A minibinder against a DUF4286 domain-containing protein

A phenylalanine on one strand of the target, a DUF4286 domain-containing protein from Flavobacteriales, offered an aromatic surface to a helical binder of 63 residues. Every structure described here was computed, and every effect on binding is a prediction rather than a measurement.

Target sequence: MAYTSQKHLCPTLVLTSSIDMQIYNITFIVELNIEKDWATHVDKELLPEIAKNVQQIDLLRVEFVDGVEQIKGTTFSMQFYCAEPEHLRWVNEIGHQLVLQKLYRAFPQDWVAFASRLEFLKSYA

Starting binder: EKLSVKEAKKFVPVLEKYRKNGITKQNLTDDKVKFLASELKKVVPEPSDELFEKFVRFYYALS

Computed backbone of the complex, before any changes:
């Protein structure tokens, strides 16, 4: 194949500038006493099982720069990348509740969550 | 001084209600922050008035 010395500036993440990707974000605020077990469970048990239903799932730990964080706990962002309308429908109709249900079953207390949808307006590189 | 996750669990449903009923990130004024803070005080009447406003802003920053 005649590959034109592709510009490997970034693995592929920035390529989303060429698509109408939407992100379904779930914010979790998790008590310090369960944080490590919570994150391990999400990483090892929860997300690998469901990641095939969307383009990609990122788990991020959120650290605020100017003291916006007001909670004794750790804030995580779980971002579902929805490259197709079917991905977003799955998250809205099934994925969000499934994640909450499984996490509640494993950790009945000591965390709270709320969701939002992020829309790509434009990407710059 | 920080709020606990237990308190956040009580606050989030209140803020979700108002977000669904028209107080959005885009129209969040200082007066609306004060109003929402007063609503949080009703569910946890602790002496941390400043923390209520900070939590409202924290919630909307992540919403």
């Amino acid at each position: 194949m005649a590959y034109t010395s592709q510009k490997h500036l970034c693995p592929t993440l920035v390529l989303t500038s060429s698509i109408d990707m939407q992100i379904y974000n779930i914010t979790f605020i998790v008590e310090l006493n369960i944080e490590k077990d919570w994150a391990t469970h999400v990483d090892k048990e929860l997300l690998p099982e469901i990641a095939k239903n969307v383009q990609q799932i990122d788990l991020l730990r959120v650290e605020f720069v100017d003291g916006v964080e007001q909670i004794k706990g750790t804030t995580f962002s779980m971002q579902f990348y929805c490259a197709e309308p079917e991905h977003l429908r799955w998250v809205n109709e099934i994925g969000h509740q499934l994640v909450l249900q499984k996490l509640y079953r494993a950790f009945p207390q000591d965390w709270v969550a709320f969701a939002s949808r992020l829309e790509f307006l434009k990407s710059y590189a | 001084e920080k709020l606990s996750v237990k308190e956040a669990k009580k606050f989030v449903p209140v803020l979700e209600k108002y977000r669904k009923n028209g107080i959005t990130k885009q129209n969040l004024t200082d007066d609306k922050v004060k109003f929402l803070a007063s609503e949080l005080k009703k569910v946890v009447p602790e002496p941390s008035d400043e923390l209520f406003e900070k939590f409202v802003r924290f919630y909307y920053a992540l919403s």

That phenylalanine, Phe114, was touched by Val12 from the binder's first helix and by Tyr59 and Leu62 from its third. Binder Arg19 hydrogen-bonded to the backbone of neighbouring target Ala115. Elsewhere, the binder's N-terminal loop and third helix met a target loop running through Gln70, Ile71 and Lys72. Each mutant was made from, and compared with, the best design so far, called the template.

1. Leu3→Val/Phe58→Met made predicted binding stronger, and this mutant became the template. In the N-terminal loop, Val3 kept the backbone hydrogen bonds that leucine had made with target Gln70 and Lys72. In the third helix, Met58 still lay against target Phe64 and Ile71 but gave up the phenylalanine's contact with Ile29. A flexible methionine may fit this hydrophobic patch more easily than a rigid ring, although neither replacement can be credited separately.

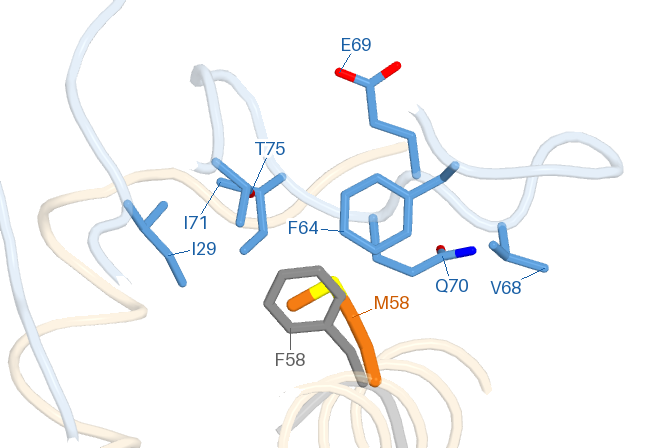
Phe58→Met beside target Ile29, Phe64, Gln70 and Ile71, with the old side chain in gray, the new one in orange and the target's residues in blue. The close-ups each come from a single predicted structure, whose polar contacts are dashed; the text counts only contacts that most of the models share.

2. With Lys6→Ser/Leu51→Phe, the modelled interaction got much weaker, and the template was retained. Position 6, in the first helix, only grazed target Glu31 before and after. Leu51, in the third helix, had brushed target Gln70, whereas phenylalanine found no lasting contact. Such marginal contacts do not explain the loss; one or both replacements may have disturbed the binder's own helices.

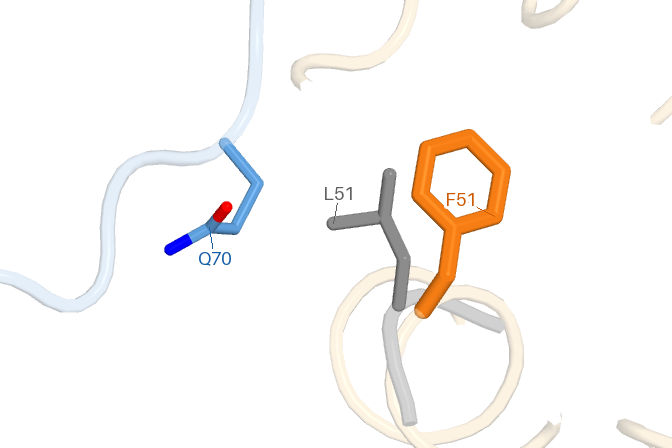
Leu51→Phe, shown with target Gln70.

3. Met58→Arg left predicted binding essentially unchanged, so methionine stayed. Arginine kept the contact with target Phe64, exchanged Ile71 for Gln70 and formed a salt bridge with Asp66, while binder Ser63 came to rest on target Phe114. The long, flexible side chain could apparently reach a charged partner, but this may only have offset the hydrophobic contact it surrendered.

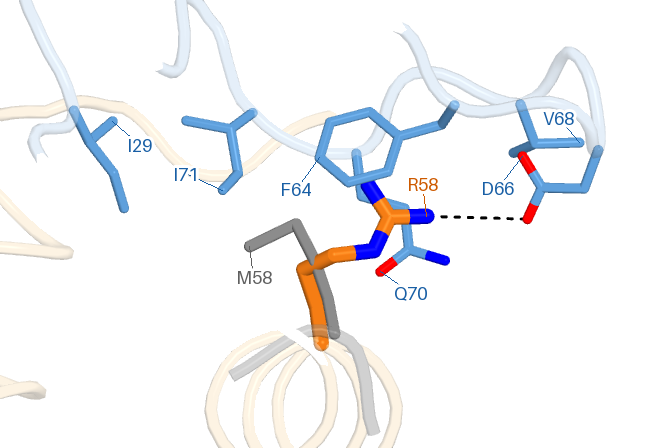
Met58→Arg among target Phe64, Asp66, Gln70 and Ile71.

4. Glu16→Pro was predicted to diminish binding sharply and was discarded. Glutamate had only skimmed target Phe114, and proline made no stable contact. Binder Leu62 gained a backbone hydrogen bond to target Asn25, but Arg19 lost its bond to target Ala115. Proline lacks the amide hydrogen that a helix needs, so it probably distorted the first helix a turn ahead of Arg19.

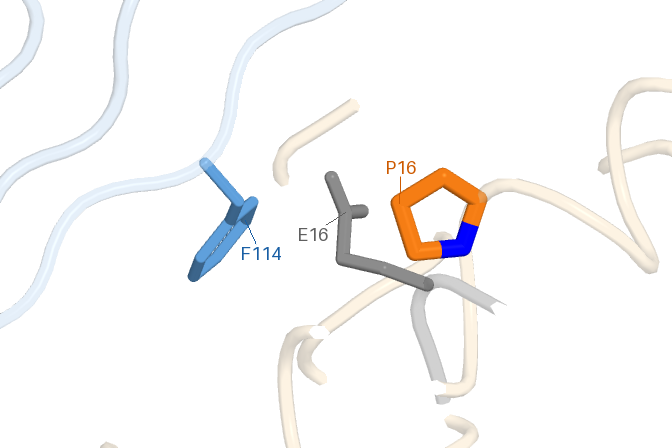
Glu16→Pro, shown with target Phe114.

5. Leu62→Arg gave far weaker predicted binding, and leucine was kept. Near the end of the third helix, it had nestled among target Thr27, Phe64, Thr75 and Phe114, with a backbone hydrogen bond to Thr27. Arginine lost that bond and the Thr75 contact, but reached Val62 and hydrogen-bonded to Ser77 and Ser116; binder Val5 also picked up target Ile29. The new bonds probably could not repay the cost of putting a charge between aromatic residues.

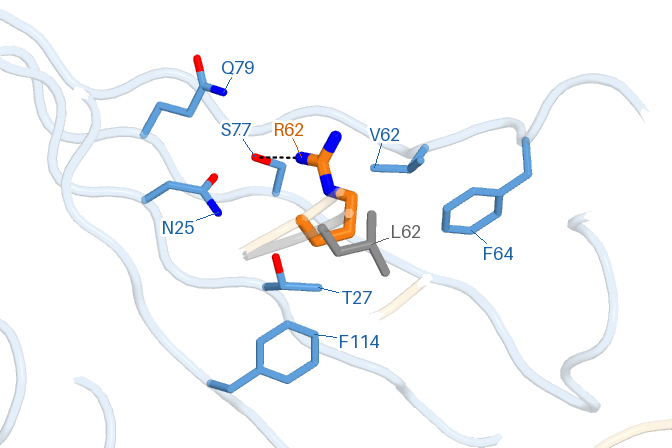
Leu62→Arg among target Thr27, Val62, Phe64, Ser77 and Phe114.

6. Ser63→Val was predicted to boost binding and was carried into the template. The C-terminal serine had hardly engaged target Phe114 and Ser116, whereas valine sat against the ring and made a backbone hydrogen bond to Ser116. Binder Val3 also settled on target Ile71, and Glu16 on Phe114, although Leu62 lost its bond to Thr27. Better nonpolar cover for Phe114 was the likeliest source of the gain.

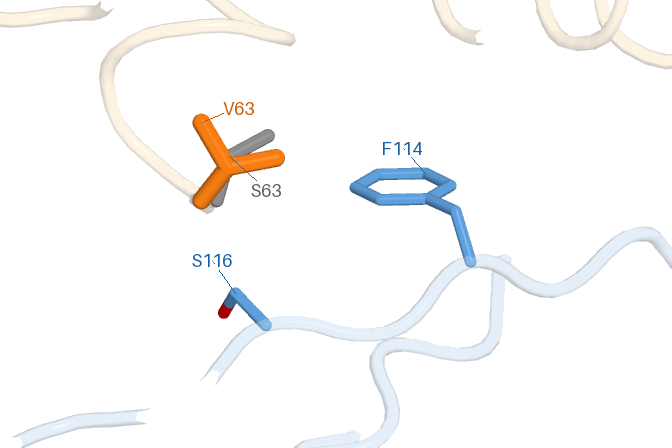
Ser63→Val beside target Phe114 and Ser116.

7. After Lys9→Tyr, the modelled interaction was about as strong as before, and the template stood. From the first helix, lysine had lain along target Trp111 and Val112. Tyrosine touched only Val112, and binder Val3 slipped off target Ile71. An aromatic ring seemed to offer nothing here beyond what the hydrocarbon stem of lysine already supplied.

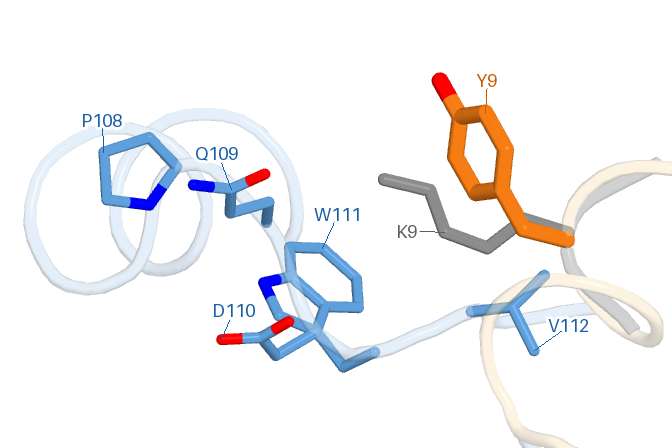
Lys9→Tyr beside target Trp111 and Val112.

8. Val3→Leu/Arg19→Lys weakened predicted binding and was not adopted. Leu3 kept the backbone pairing with target Lys72 but lost the pairing with Gln70 and the contact with Ile71. Lys19 still hydrogen-bonded to the backbone of target Ala115, while binder Glu16 left Phe114. Valine favors an extended backbone, which may suit this pairing, but the lysine could equally have contributed to the loss.

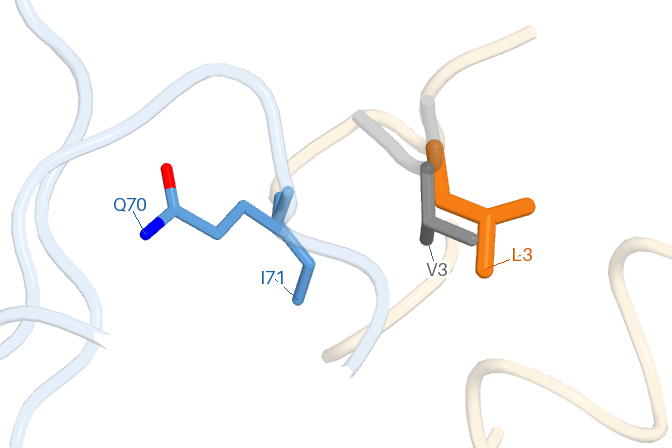
Val3→Leu beside target Gln70 and Ile71.

9. Lys2→Glu/Glu16→Phe also made the modelled interaction weaker, leaving the template in place. Lys2 had formed a salt bridge with target Glu69; glutamate, now of like charge, lost that residue while staying against Gln70, Ile71 and Lys72. Phe16 failed to keep the contact with target Phe114, and binder Val3 and Lys54 came away from Ile71 and Gln70, respectively. Charge repulsion was a plausible cause, but could not be separated from the change at position 16.

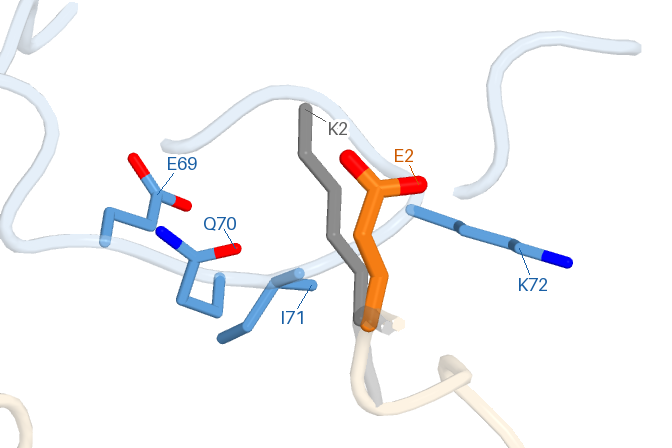
Lys2→Glu alongside target Glu69, Gln70, Ile71 and Lys72.

10. Phe52→Leu strengthened predicted binding, giving a new template. Neither side chain at this position in the third helix made a persistent contact with the target, so the contacts offered no explanation. Leucine favors helices and is smaller than phenylalanine, and it may have let the binder's own structure settle more comfortably.

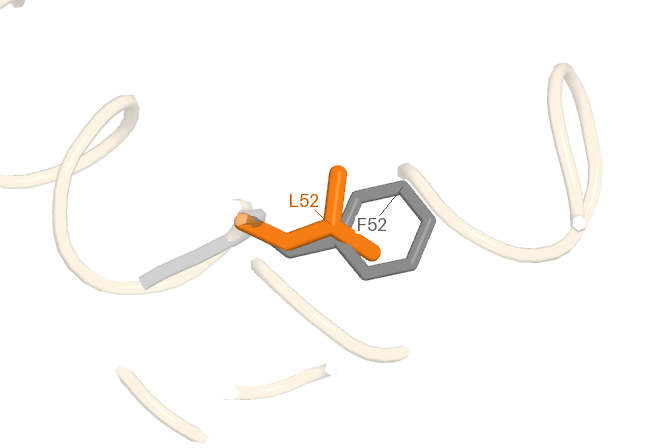
Phe52→Leu, with no target residue near enough to be drawn.

11. For Tyr59→Ser, predicted binding was much weaker, and tyrosine was retained. Its ring had rested on target Phe114, which serine could scarcely reach. The effects spread, as binder Arg19 lost its hydrogen bond to target Ala115 and Met58 lost its contact with Gln70. The large aromatic side chain probably both covered Phe114 and braced the surrounding interface.

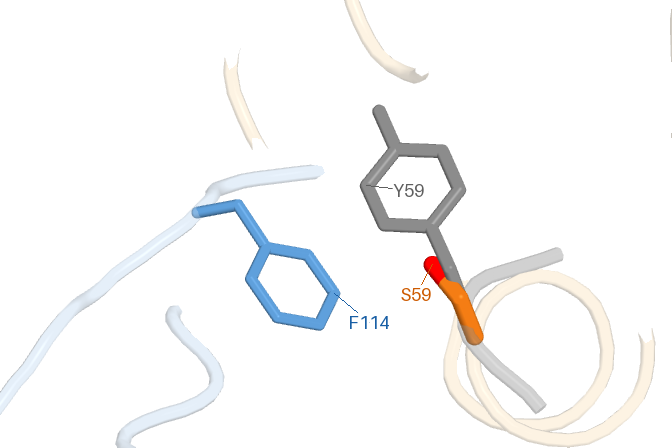
Tyr59→Ser beside target Phe114.

12. Lys54→Arg made no appreciable difference to the modelled interaction, so lysine remained. Both side chains reached from the third helix to target Gln70, and arginine added a hydrogen bond to it. If that bond was exposed to solvent, it would largely have replaced bonds to water, with little net benefit.

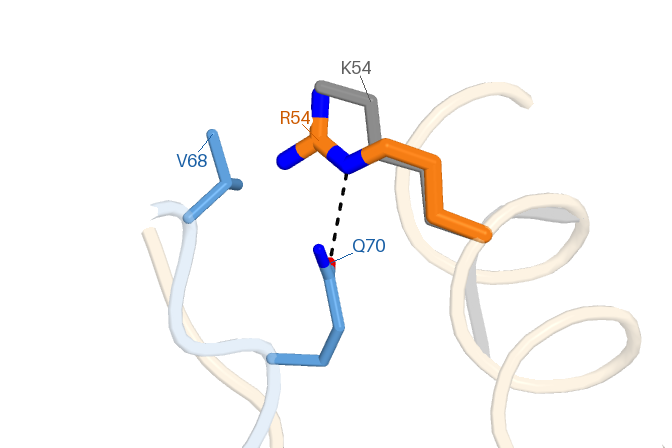
Lys54→Arg beside target Val68 and Gln70.

13. Lys2→Arg likewise left predicted binding about level and was not taken forward. Arginine followed the target loop along Gln70, Ile71 and Lys72, as lysine had, but no longer touched Glu69. Either long, positively charged side chain seemed acceptable, and direct contact with Glu69 appeared dispensable.

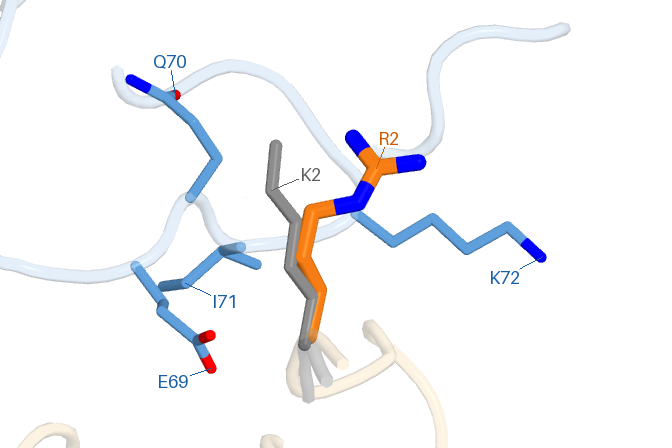
Lys2→Arg alongside target Glu69, Gln70, Ile71 and Lys72.

14. Met58→Trp was predicted to diminish binding and was set aside. Tryptophan kept methionine's contacts with target Phe64, Gln70 and Ile71 and extended to Ile29 and Phe114. However, binder Leu62 lost target Thr27 and Thr75, and Glu16 lost Phe114. The bulky indole seemed to gain its reach by displacing its neighbours, something the slimmer methionine and arginine had apparently avoided.

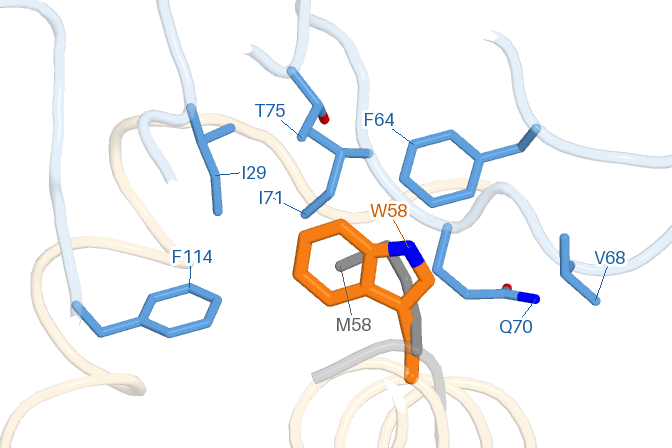
Met58→Trp among target Ile29, Phe64, Gln70, Ile71, Thr75 and Phe114.

15. With Val3→Phe/Ala8→Glu, the modelled interaction weakened greatly, and the template was unchanged. Phe3 preserved the backbone bonds to target Gln70 and Lys72 and also leaned on Gln70. Ala8, in the first helix, had just grazed target Val112, whereas glutamate pressed against Ile29 and Ile71. Binder Lys9, Glu16 and Met58 lost target Trp111, Phe114 and Gln70, respectively. A carboxylate against isoleucines was probably costly, though the phenylalanine's bulk may also have mattered.

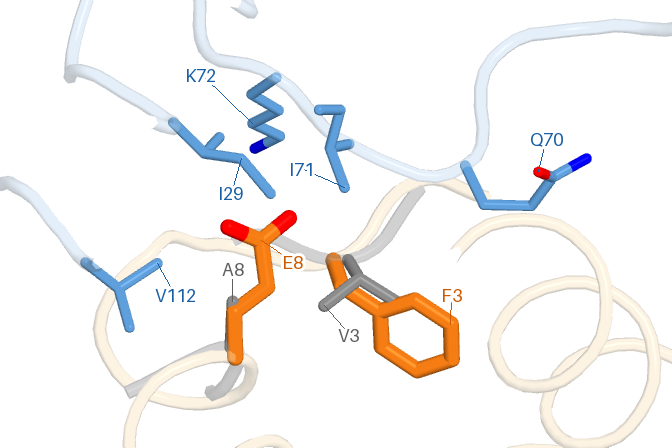
Val3→Phe/Ala8→Glu among target Ile29, Gln70, Ile71, Lys72 and Val112.

16. Val12→Phe made predicted binding far weaker, so valine was kept. Both residues contacted target Val112 and Phe114, and phenylalanine also reached Ile29. Binder Lys2 gained a salt bridge with target Glu69, Ala8 met Ile71 and Phe55 met Gln70, but Lys9 lost Trp111 and Leu62 lost Thr75. This reshuffling suggested that the ring was too large for the space and shifted the binder on the target.

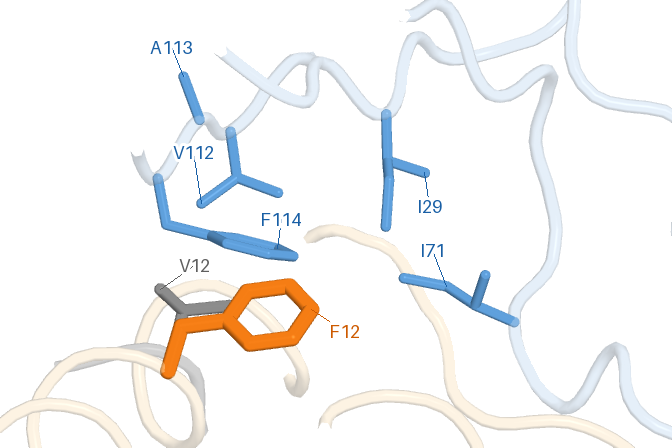
Val12→Phe among target Ile29, Val112 and Phe114.

17. Lys54→Glu/Val63→Ala gave weaker predicted binding and was dropped. Glu54 still touched target Gln70, and Ala63 still touched Phe114, but binder Glu16 lost Phe114 and Leu62 lost Thr75. Alanine offers less nonpolar surface than valine, and glutamate added negative charge near a target loop carrying Asp66 and Glu69. Either could have accounted for the decline.

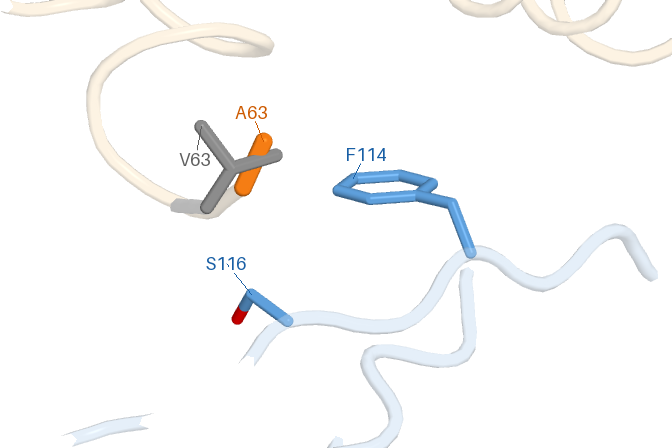
Val63→Ala beside target Phe114 and Ser116.

The best design was mutant 10, which carried Leu3→Val/Phe52→Leu/Phe58→Met/Ser63→Val. Its predicted binding was much stronger than that of the starting binder, and its interface was modelled with confidence.

Final binder: EKVSVKEAKKFVPVLEKYRKNGITKQNLTDDKVKFLASELKKVVPEPSDELLEKFVRMYYALV

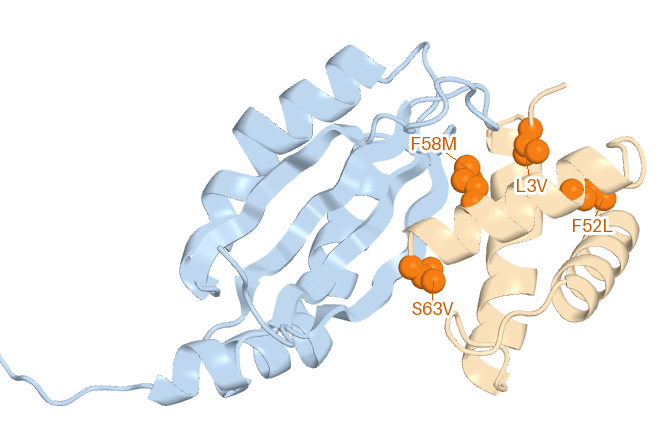
The final complex, with the target in pale blue, the binder in pale orange and the side chains that differ from the start as orange spheres.

Above all, the predictions favored well-fitted nonpolar cover around target Phe114. On the binder, that meant a compact valine at 12, a large aromatic side chain at 59, leucine at 62 reaching toward target Thr27, Phe64 and Thr75, and valine at 63. Glu16 and the hydrogen bond from Arg19 to target Ala115 completed that side. At the target's Gln70–Lys72 loop, the favored arrangement was backbone pairing through Val3, with Phe55 against Ile71 and a slender, flexible side chain at 58. Lysine and arginine served about equally at 2 and 54, and leucine was preferred to phenylalanine at 52, away from the target.

The predictions disfavored large rings at 12 and tryptophan at 58, arginine at 62, serine at 59 and proline within the first helix. Glutamate at 2, 8 or 54 was also suspect, although each appeared only alongside another replacement. Extra hydrogen bonds or salt bridges did not by themselves strengthen predicted binding; side chains that fitted without displacing their neighbours fared best.